The target here is a Gnk2-homologous domain-containing protein from Solanoideae, the plant group that includes potato and tomato, and the chain shown may be only one domain of it. The binder is a nanobody, a single antibody domain that reaches its target mainly through three loops, CDR1, CDR2 and CDR3. Both chains are numbered straight along the sequences shown, so the nanobody positions don't follow an antibody numbering scheme.

Target sequence: MCWFSSFVRSEPNTKVENYICNGNVYDKTGPFSLSLAYVVEGLQNVTPNQGYDYYITSPYPNDALAYGHATCNSIIEFSDCGLCLSSAKSFLLSTCDGSIGGQVQFGDCSMRYEQYSFS

Starting nanobody: QVQLVETGGGLVQTGGSLRLSCKASGRSISRYQMGWFRQAPGKERDFVAKISRNGLLTTYADSVKGRFTISRDNASNMVYLLMNNLKPEDTAVYYCAAARIQSHSQTDPDEYDYWGQGTQVTVSS

Folding the sequences together gives this model.
């Protein structure tokens, strides 16, 4: 028996499970703000095509580098990974506004940035 | 250093309402996650509510959820606790607190760096 077809939208789980914002802040007019933007954009855009687990470092200047990491739940679709990480980027830039480091864990993805290399 | 002073406590009947205020000086509270704690006689300080630096994320203890509302006004350096439908078990000294690190589960008093002197709330039967 064929009932009416329903249009199901794909939605990642973006419920906040944990987050931490560093108490120290960076100068928003300084070079770290550009390095951070580079990292969080790269994490959002590249992680789905890099096995749902991706590390990135900003390219310059060497005295204001940002380091980032993102993951997606392996069972979600490529587009949902991108949507989840877009939400994670927005969350960090709002909730951790100005913090030199921050991280968030959603149900289906995570994102972290720091002023130092980490793994 | 930030200094915190609570006001607005007092005596109120069961079912009543109070609004506590916390005035900060020395530094802008925009740098801090803010919280309210309370301590009844003979008990430890218990978490009541917290609010993120930008005011968009709030957390409440289960015992006050739906009755209390935390808010902040960073421009005036104020934090508030609106307490509705008060019960005798809400009787305590209420403390405003500030933390430099902001995190999801920050309900332990040891995670807060600065504290006010407290204001007494007494809810009569």
């Amino acid at each position: 028996m064929c009932w009416f077809s329903s249009f199901v939208r794909s939605e990642p789980n973006t419920k906040v499970e944990n987050y931490i914002c560093n108490g120290n802040v960076y100068d928003k007019t300084g070079p770290f703000s550009l390095s951070l933007a580079y990292v969080v954009e790269g994490l959002q855009n590249v992680t789905p095509n890099q096995g749902y687990d991706y590390y990135i470092t900003s390219p310059y200047p060497n005295d204001a580098l940002a380091y980032g990491h993102a993951t997606c739940n392996s069972i979600i679709e490529f587009s949902d990974c991108g949507l989840c990480l877009s939400s994670a980027k927005s969350f960090l830039l709002s909730t951790c506004d100005g913090s030199i480091g921050g991280q968030v864990q959603f149900g289906d993805c995570s994102m972290r940035y720091e002023q130092y290399s980490f793994s | 250093q930030v200094q915190l002073v609570e006001t607005g406590g007092g005596l109120v009947q069961t079912g009543g309402s109070l609004r506590l205020s916390c005035k900060a000086s020395g530094r802008s509270i925009s740098r801090y996650q803010m919280g309210w704690f309370r301590q009844a006689p003979g008990k430890e300080r218990d978490f009541v509510a917290k609010i993120s630096r930008n005011g968009l994320l709030t957390t409440y203890a289960d015992s006050v959820k739906g009755r209390f509302t935390i808010s902040r006004d960073n421009a005036s350096n104020m934090v508030y606790l609106l307490m509705n439908n008060l019960k005798p078990e809400d009787t305590a000294v209420y403390y405003c607190a500030a933390a430099r690190i902001q995190s999801h589960s920050q309900t332990d008093p040891d995670e807060y760096d600065y504290w006010g002197q407290g204001t007494q709330v007494t809810v009569s039967s």

The site is built around a target strand, Glu17 to Cys21, with Val16 just before it and a loop through Asn22, Gly23 and Val25 just after. Lys28 lies near that loop. Alongside are a helix offering Phe91, Ser94 and Thr95, and another loop, Asp97 to Ser99. It is a mixed surface: Tyr19, Ile20 and Phe91 offer greasy or aromatic contact, while the serines, threonine and exposed backbone offer hydrogen bonds.

Everything below is computed, not measured: models supplied the complexes, and the effects on binding were predicted from those modelled interfaces. Whether any of these nanobodies really binds is unknown.

In the starting model, CDR3 lay along the strand. The binder's Gln102 and His104 each made a backbone-to-backbone hydrogen bond, to target Cys21 and Tyr19 respectively. Gln102 also used its side chain to bond the backbone of Thr95, Ser103 rested on Ile20, and Arg100 bonded Asn24. From CDR2, Leu57 sat against Tyr19 and Phe91, Asn54 bonded Ser94, and Arg53 bonded Ser99. This was the first running best, and each candidate was compared with the running best of its moment.

The first candidate carried one CDR3 mutation, His104Thr. Its outcome for engagement of the target was predicted to be a loss. His104 had spread over Val16, Glu17, Asn18 and Tyr19. The modelled Thr104 kept the backbone pairing with Tyr19 and added a side-chain hydrogen bond to that residue's backbone, but touched only Asn18 and Tyr19. The likely reason is size: threonine is too small to cover what the histidine ring covered. The starting design stayed the running best.

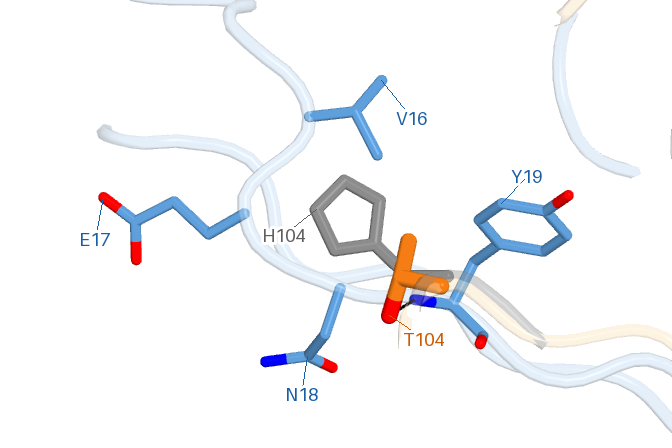
His104Thr in close-up, with the old side chain in gray, the new one in orange, and target residues Val16, Glu17, Asn18 and Tyr19 in blue. Here and below, any dashes link polar atoms that lie close in one sampled model; the text goes by what most predictions agree on, which may be fewer bonds.

Next came a pair of CDR3 mutations, Ile101Gln and His104Tyr. This variant's engagement with the target likely faded. Ile101 had only brushed Ile20, Cys21 and Gly23, whereas His104 was a main contact along the strand. The model gave no placement of the new side chains worth trusting, so their contacts can't be described. Gln101 puts a polar group where a greasy one had been, which may have hurt, but the two mutations were never separated. The starting design was kept.

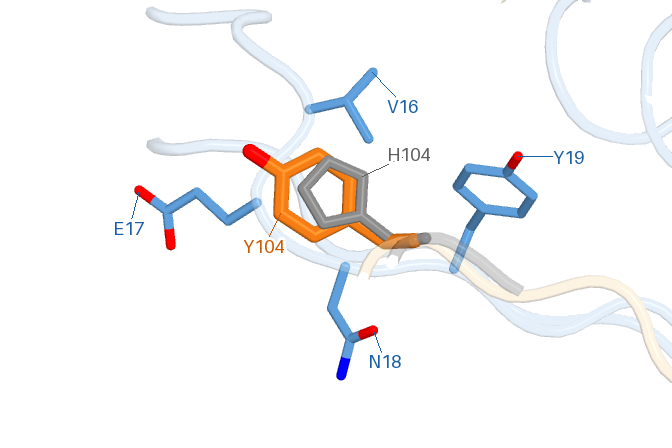
His104Tyr in close-up, shown with target residues Val16, Glu17, Asn18 and Tyr19.

The third candidate moved to CDR2 with Arg53Phe. In silico, its affinity declined sharply relative to the running best. Arg53 had hydrogen-bonded Ser99 in the target's second loop. No reliable position emerged for Phe53, but a phenylalanine side chain can't form an ordinary hydrogen bond of that kind, which probably counted against it among these polar neighbors. The running best did not change.

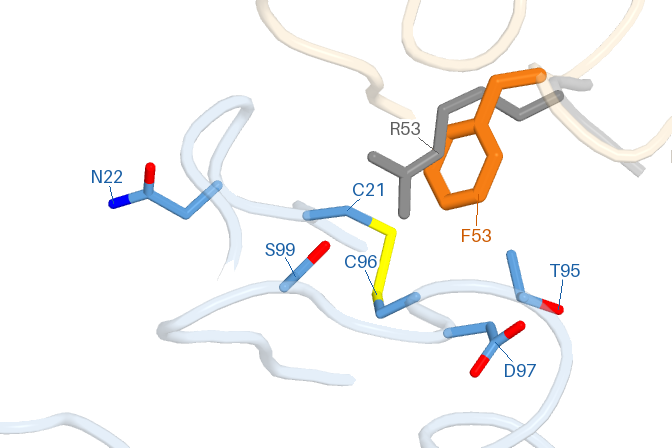
Arg53Phe in close-up, with target residues Cys21, Asn22, Thr95, Cys96, Asp97 and Ser99.

Another candidate combined Arg53Trp in CDR2 with Arg100Leu in CDR3. The predicted outcome for target engagement was a large loss. Before the change, Arg53 bonded Ser99 and Arg100 bonded Asn24. The interface was not modelled with enough confidence to say what the replacements touched. The pair removed two positive charges and put greasy side chains in their place, a plausible cause, though the blame can't be divided between them. The starting design remained the one to beat.

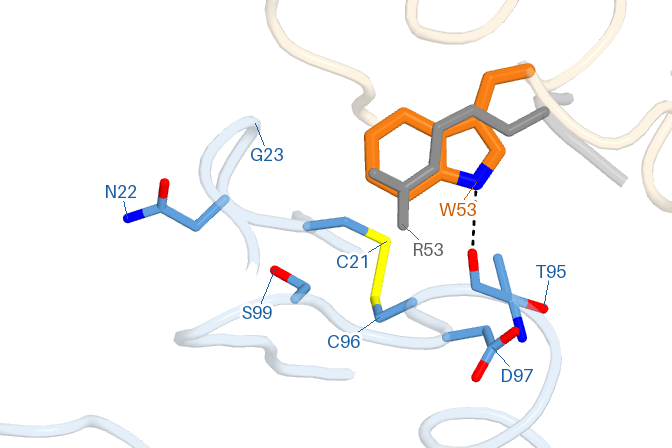
Arg53Trp in close-up, with target residues Cys21, Asn22, Gly23, Thr95, Cys96, Asp97 and Ser99.

Then came Arg53Gln together with Ser103Tyr. This variant's engagement with the target likely faded badly. Arg53 had its bond to Ser99, and the small Ser103 rested on Ile20 in the middle of the CDR3 stretch that followed the strand. Neither new side chain had a dependable modelled position. Glutamine can still hydrogen-bond, so the much bulkier Tyr103 is a reasonable suspect, but no more than that, because the mutations came together. Neither was carried forward.

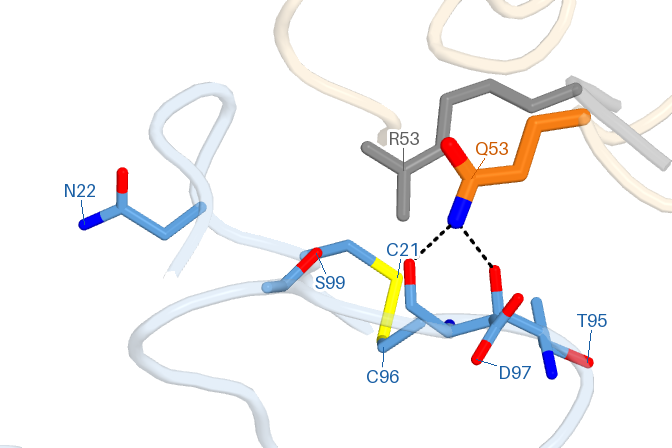
Arg53Gln in close-up, with target residues Cys21, Asn22, Thr95, Cys96, Asp97 and Ser99.

The next candidate had a single CDR3 mutation, Arg100Lys. In silico, its affinity improved over the running best. The contacts don't explain why: Arg100 had bonded Asn24, while the modelled Lys100 lost that bond and only skimmed Gly23. What can be said is that lysine keeps the positive charge, so the change was a mild one chemically. Lys100 was carried forward, and this variant became the running best.

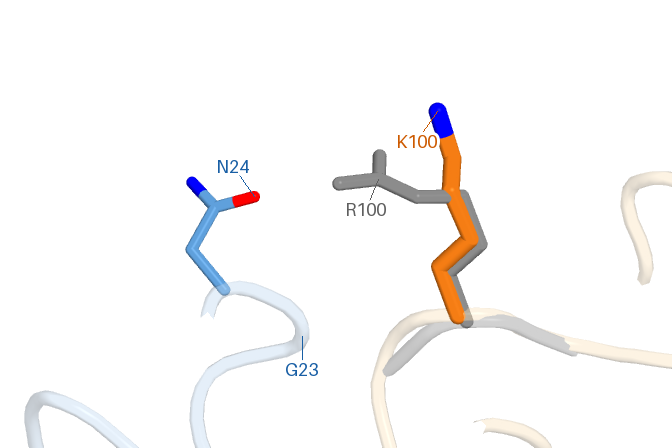
Arg100Lys in close-up, with target residues Gly23 and Asn24.

His104Thr was then tried again, this time alongside Lys100. The outcome for engagement of the target was once more predicted to be a loss. The contacts changed as they had the first time: the backbone pairing with Tyr19 survived and a side-chain bond to the Tyr19 backbone appeared, but contact with Val16 and Glu17 was gone. The same inference holds, that threonine covers too little of the strand, and the Lys100 background did not rescue it. His104 stayed.

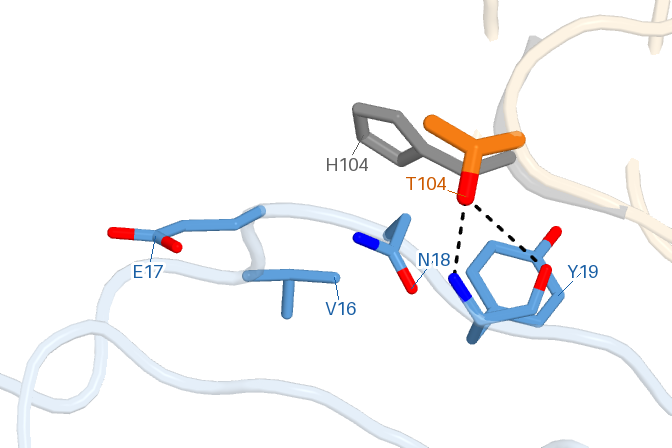
His104Thr in close-up on the Lys100 background, with target residues Val16, Glu17, Asn18 and Tyr19.

A further candidate paired Arg53Lys with Gln102Val. This variant's engagement with the target likely faded by a wide margin. Arg53 had bonded Ser99. Gln102 had rested on Tyr19 and Cys21, paired its backbone with Cys21, and reached the Thr95 backbone with its side chain. The new residues had no trustworthy placement. Lysine keeps the charge at 53, whereas valine can't make Gln102's side-chain hydrogen bond, so the second mutation looks the more damaging, though nothing isolates it. The Lys100 design was retained.

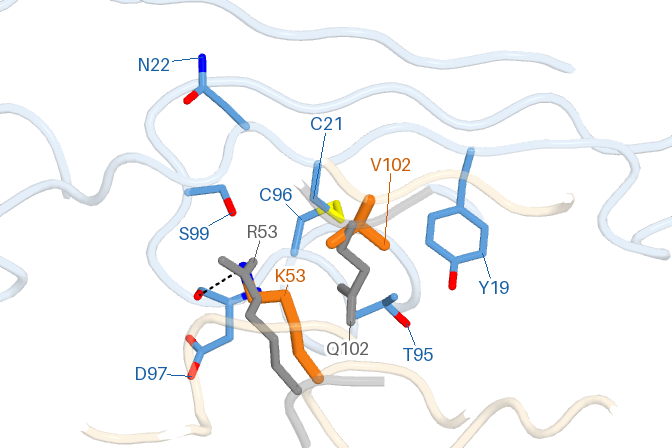
Arg53Lys and Gln102Val in close-up, with target residues Tyr19, Cys21, Asn22, Thr95, Cys96, Asp97 and Ser99.

Leu57Thr was the next mutation, in CDR2. In silico, this variant's affinity fell far below that of the running best. Leu57 had been wedged against two aromatic target residues, Tyr19 and Phe91. Thr57 could not be placed with confidence, but it is both smaller and more polar than leucine, a poor exchange beside aromatic rings. Leu57 was kept.

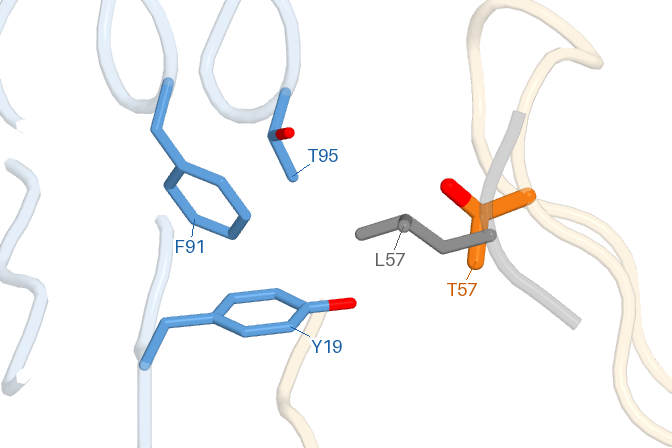
Leu57Thr in close-up, with target residues Tyr19, Phe91 and Thr95.

The following candidate joined Gln33Met in CDR1 to Leu56Asp in CDR2. The outcome for engagement of the target was predicted to be an improvement. Gln33 had only grazed Tyr19, and Met33 showed no lasting contact with the target at all. Leu56 had only touched the edge of Ser94, while Asp56 formed a modelled hydrogen bond to Thr95. A polar side chain facing a polar helix residue is the more visible gain, but the mutations weren't tested apart, so the credit is shared. Both were carried forward with Lys100 as the new running best.

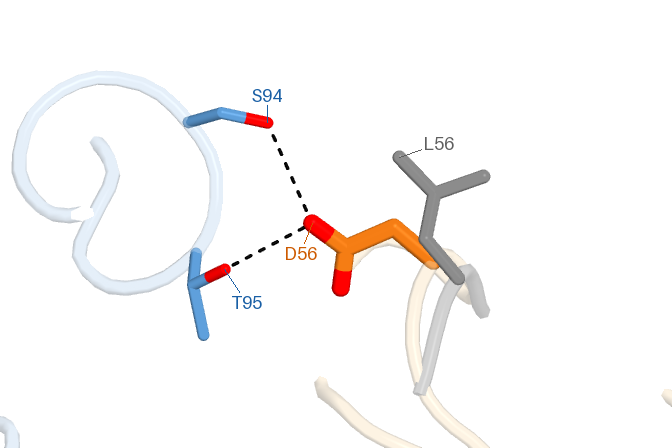
Leu56Asp in close-up, with target residues Ser94 and Thr95.

Ile101Val came next, in CDR3. This variant's engagement with the target likely remained steady. Ile101 made light contact with Ile20, Cys21 and Gly23, and Val101 made the same light contact with the same three residues. Valine is simply a slightly smaller greasy side chain, which fits the lack of effect. With no gain to bank, Ile101 was left in place.

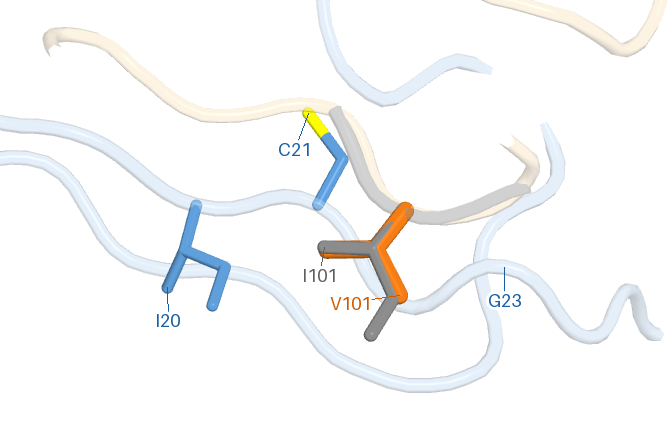
Ile101Val in close-up, with target residues Ile20, Cys21 and Gly23.

Another mutation at 57 followed, Leu57Val. In silico, its affinity declined relative to the running best. Val57 still sat against Phe91 and picked up Thr95, but it no longer reached Tyr19. Nearby, Asp56 gained contact with Thr95, and Gln102 lost its own contact with Tyr19. Valine is greasy like leucine but shorter, so lost coverage of Tyr19 is the likely trouble. Leu57 stayed.

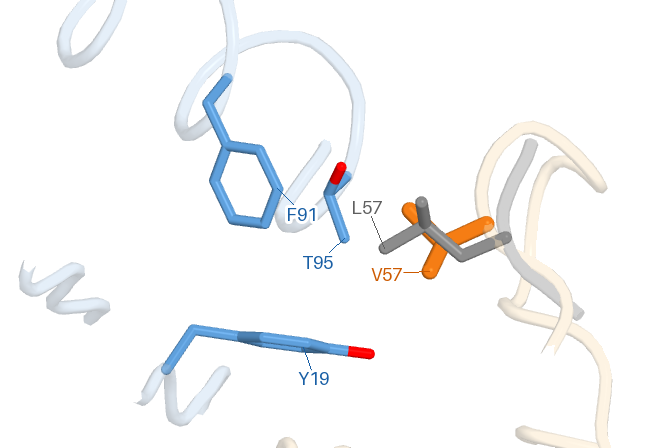
Leu57Val in close-up, with target residues Tyr19, Phe91 and Thr95.

Attention returned to position 53 with Arg53Ser. The outcome for engagement of the target was predicted to be an improvement. In this background the Arg53 side chain had bonded both Ser99 and the backbone of Asn22. Ser53 gave up both and instead bonded the backbone of Thr95. Other contacts disappeared too: Asn54 to the Ser94 backbone, Asp56 to Thr95, and Gln102 against Tyr19. A count of contacts therefore doesn't account for the gain. One possibility is that a small polar side chain simply fits this spot better than a long charged one. Ser53 was carried forward, joining Lys100, Met33 and Asp56 in the running best.

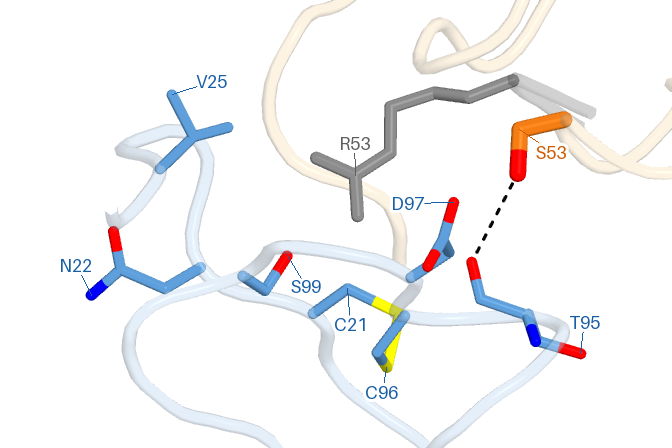
Arg53Ser in close-up, with target residues Cys21, Asn22, Val25, Thr95, Cys96, Asp97 and Ser99.

The next candidate changed both neighbors of that residue, with Ser52Gly and Asn54Pro. This variant's engagement with the target likely faded severely. Ser52 had only light contact with Tyr19 and Thr95, but Asn54 hydrogen-bonded the side chains of Ser94 and Thr95. The new loop had no dependable modelled pose. Proline's side chain can't make Asn54's hydrogen bonds, which probably hurt, though the share owed to Gly52 is unknown. Ser52 and Asn54 were retained.

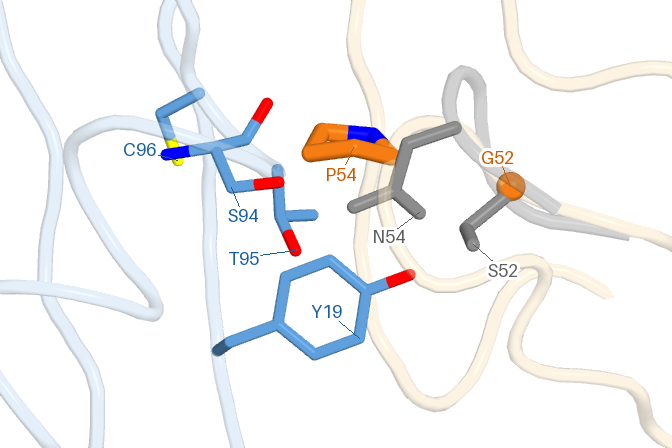
Ser52Gly and Asn54Pro in close-up, laid onto the earlier design's pose, with target residues Tyr19, Ser94, Thr95 and Cys96.

Gln102Phe was tried next in CDR3. In silico, the affinity dropped far below the running best. Gln102 was resting on Cys21, pairing with it backbone to backbone, and using its side chain to bond the Thr95 backbone. Phe102 had no credible placement. Its side chain can't replace the amide's hydrogen bond to Thr95, and that is the simplest explanation for the drop. Gln102 was kept.

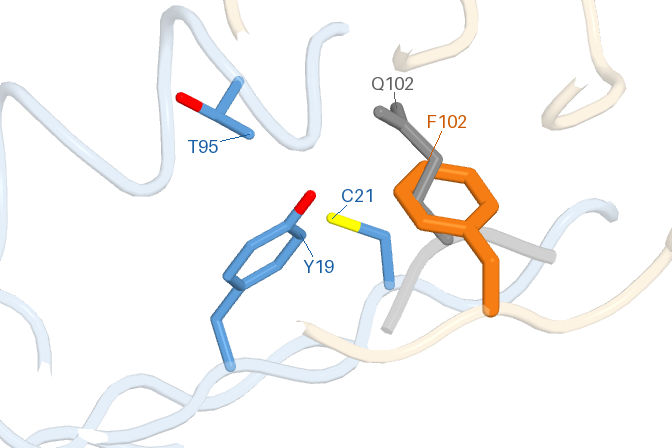
Gln102Phe in close-up, with target residues Tyr19, Cys21 and Thr95.

His104Phe then brought a different ring to the strand. The outcome for engagement of the target was predicted to be no real change. His104 was now also making a side-chain bond to the Glu17 backbone, and Phe104 lost it. Everything else held: contact with Val16, Glu17, Asn18 and Tyr19, and the backbone pairing with Tyr19. Another flat aromatic ring probably covers the strand about as well, making up for the missing bond. His104 remained in the running best.

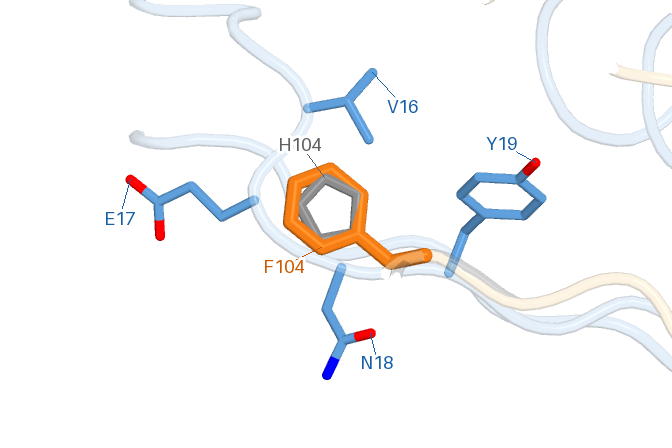
His104Phe in close-up, with target residues Val16, Glu17, Asn18 and Tyr19.

The next mutation was Ser103Gly, between those two CDR3 anchors. This variant's engagement with the target likely faded drastically. Ser103 had only light contact with Tyr19 and Ile20, and Gly103 kept just the touch on Tyr19. His104 also lost its side-chain bond to the Glu17 backbone, but His104Phe had lost that bond without harm. The contacts are too slight to explain so large a drop. Glycine's extra flexibility may have loosened the CDR3 strand, but that is a guess. Ser103 stayed.

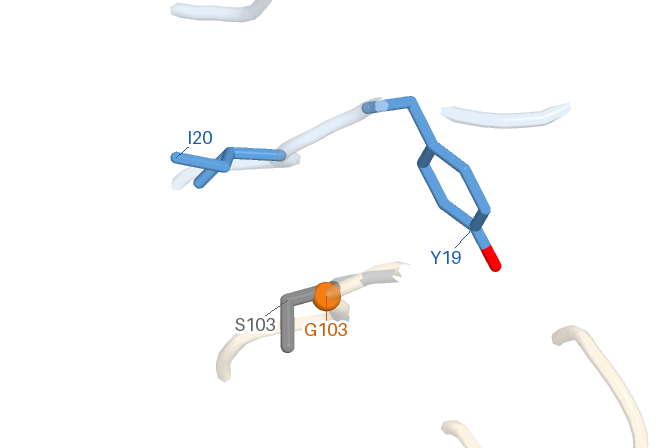
Ser103Gly in close-up, with target residues Tyr19 and Ile20.

Arg31Pro in CDR1 and Ser103Asn in CDR3 were tried together. In silico, this variant's affinity declined steeply relative to the running best. Arg31 had lain against Val25 and bonded the Asp97 backbone, despite sitting near the like-charged Lys28. Pro31 kept only faint contact with Gly23 and Val25. Asn103 touched the same residues as Ser103 had, Asn54 gained a bond to the Ser94 backbone, and His104 lost its bond to the Glu17 backbone. Proline's inability to replace the Asp97 bond is a sensible suspect, but Asn103 can't be cleared. Neither mutation was accepted.

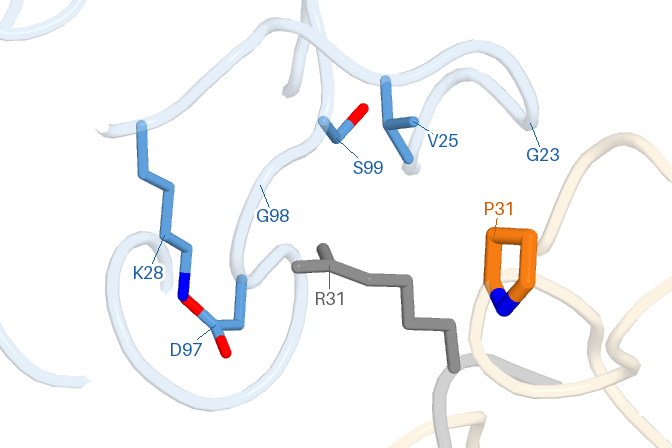
Arg31Pro in close-up, with target residues Gly23, Val25, Lys28, Asp97, Gly98 and Ser99.

The overall best was therefore the variant with Gln33Met, Arg53Ser, Leu56Asp and Arg100Lys. Its affinity was predicted to be far better than the starting design's, and its interface was modelled with confidence.

Best nanobody: QVQLVETGGGLVQTGGSLRLSCKASGRSISRYMMGWFRQAPGKERDFVAKISSNGDLTTYADSVKGRFTISRDNASNMVYLLMNNLKPEDTAVYYCAAAKIQSHSQTDPDEYDYWGQGTQVTVSS

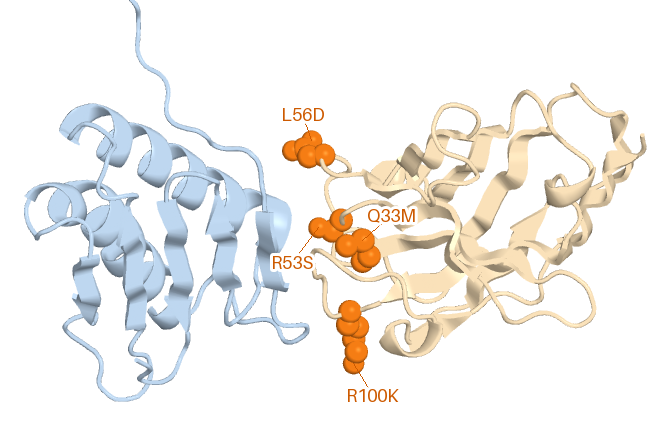
The whole complex of the final design, with the target in pale blue, the binder in pale orange, and the side chains that differ from the start as orange spheres.

So what does this target want from a binder? The predictions favor a CDR3 that runs along the Glu17 to Cys21 strand. At 104, they favor a broad aromatic side chain: histidine and phenylalanine scored alike, while threonine lost ground twice. Tyrosine remains unsettled, since it was only tried with Ile101Gln. At 102, glutamine is worth keeping for its side-chain bond to the Thr95 backbone. Phenylalanine failed there alone, and valine failed in company. At 103, serine is best left alone: glycine was much worse by itself, and tyrosine and asparagine both appeared in much weaker pairs. Position 101 only needs something modest and greasy, as isoleucine or valine.

In CDR2, the predictions favor leucine at 57, long enough to reach both Tyr19 and Phe91. Valine fell short and threonine did worse. At 53 they favor small and polar: serine helped, phenylalanine hurt badly, and tryptophan, glutamine and lysine were only seen in poor combinations. Asn54, bonding Ser94 and Thr95, looks worth protecting, as does Arg31 in CDR1, which bonds the Asp97 backbone, but both were tested only in pairs. Asp56 and Met33 arrived together in a better design, so their separate value is open, and Asp56's bond to Thr95 was later lost without a penalty overall. Lysine at 100 was favored over arginine for reasons the contacts don't show.

The things to avoid, on these predictions, are shrinking the side chains that cover Tyr19, putting greasy residues where the binder bonds the target's backbone or its serines and threonine, and disturbing the middle of the CDR3 strand, even where the visible contact is small.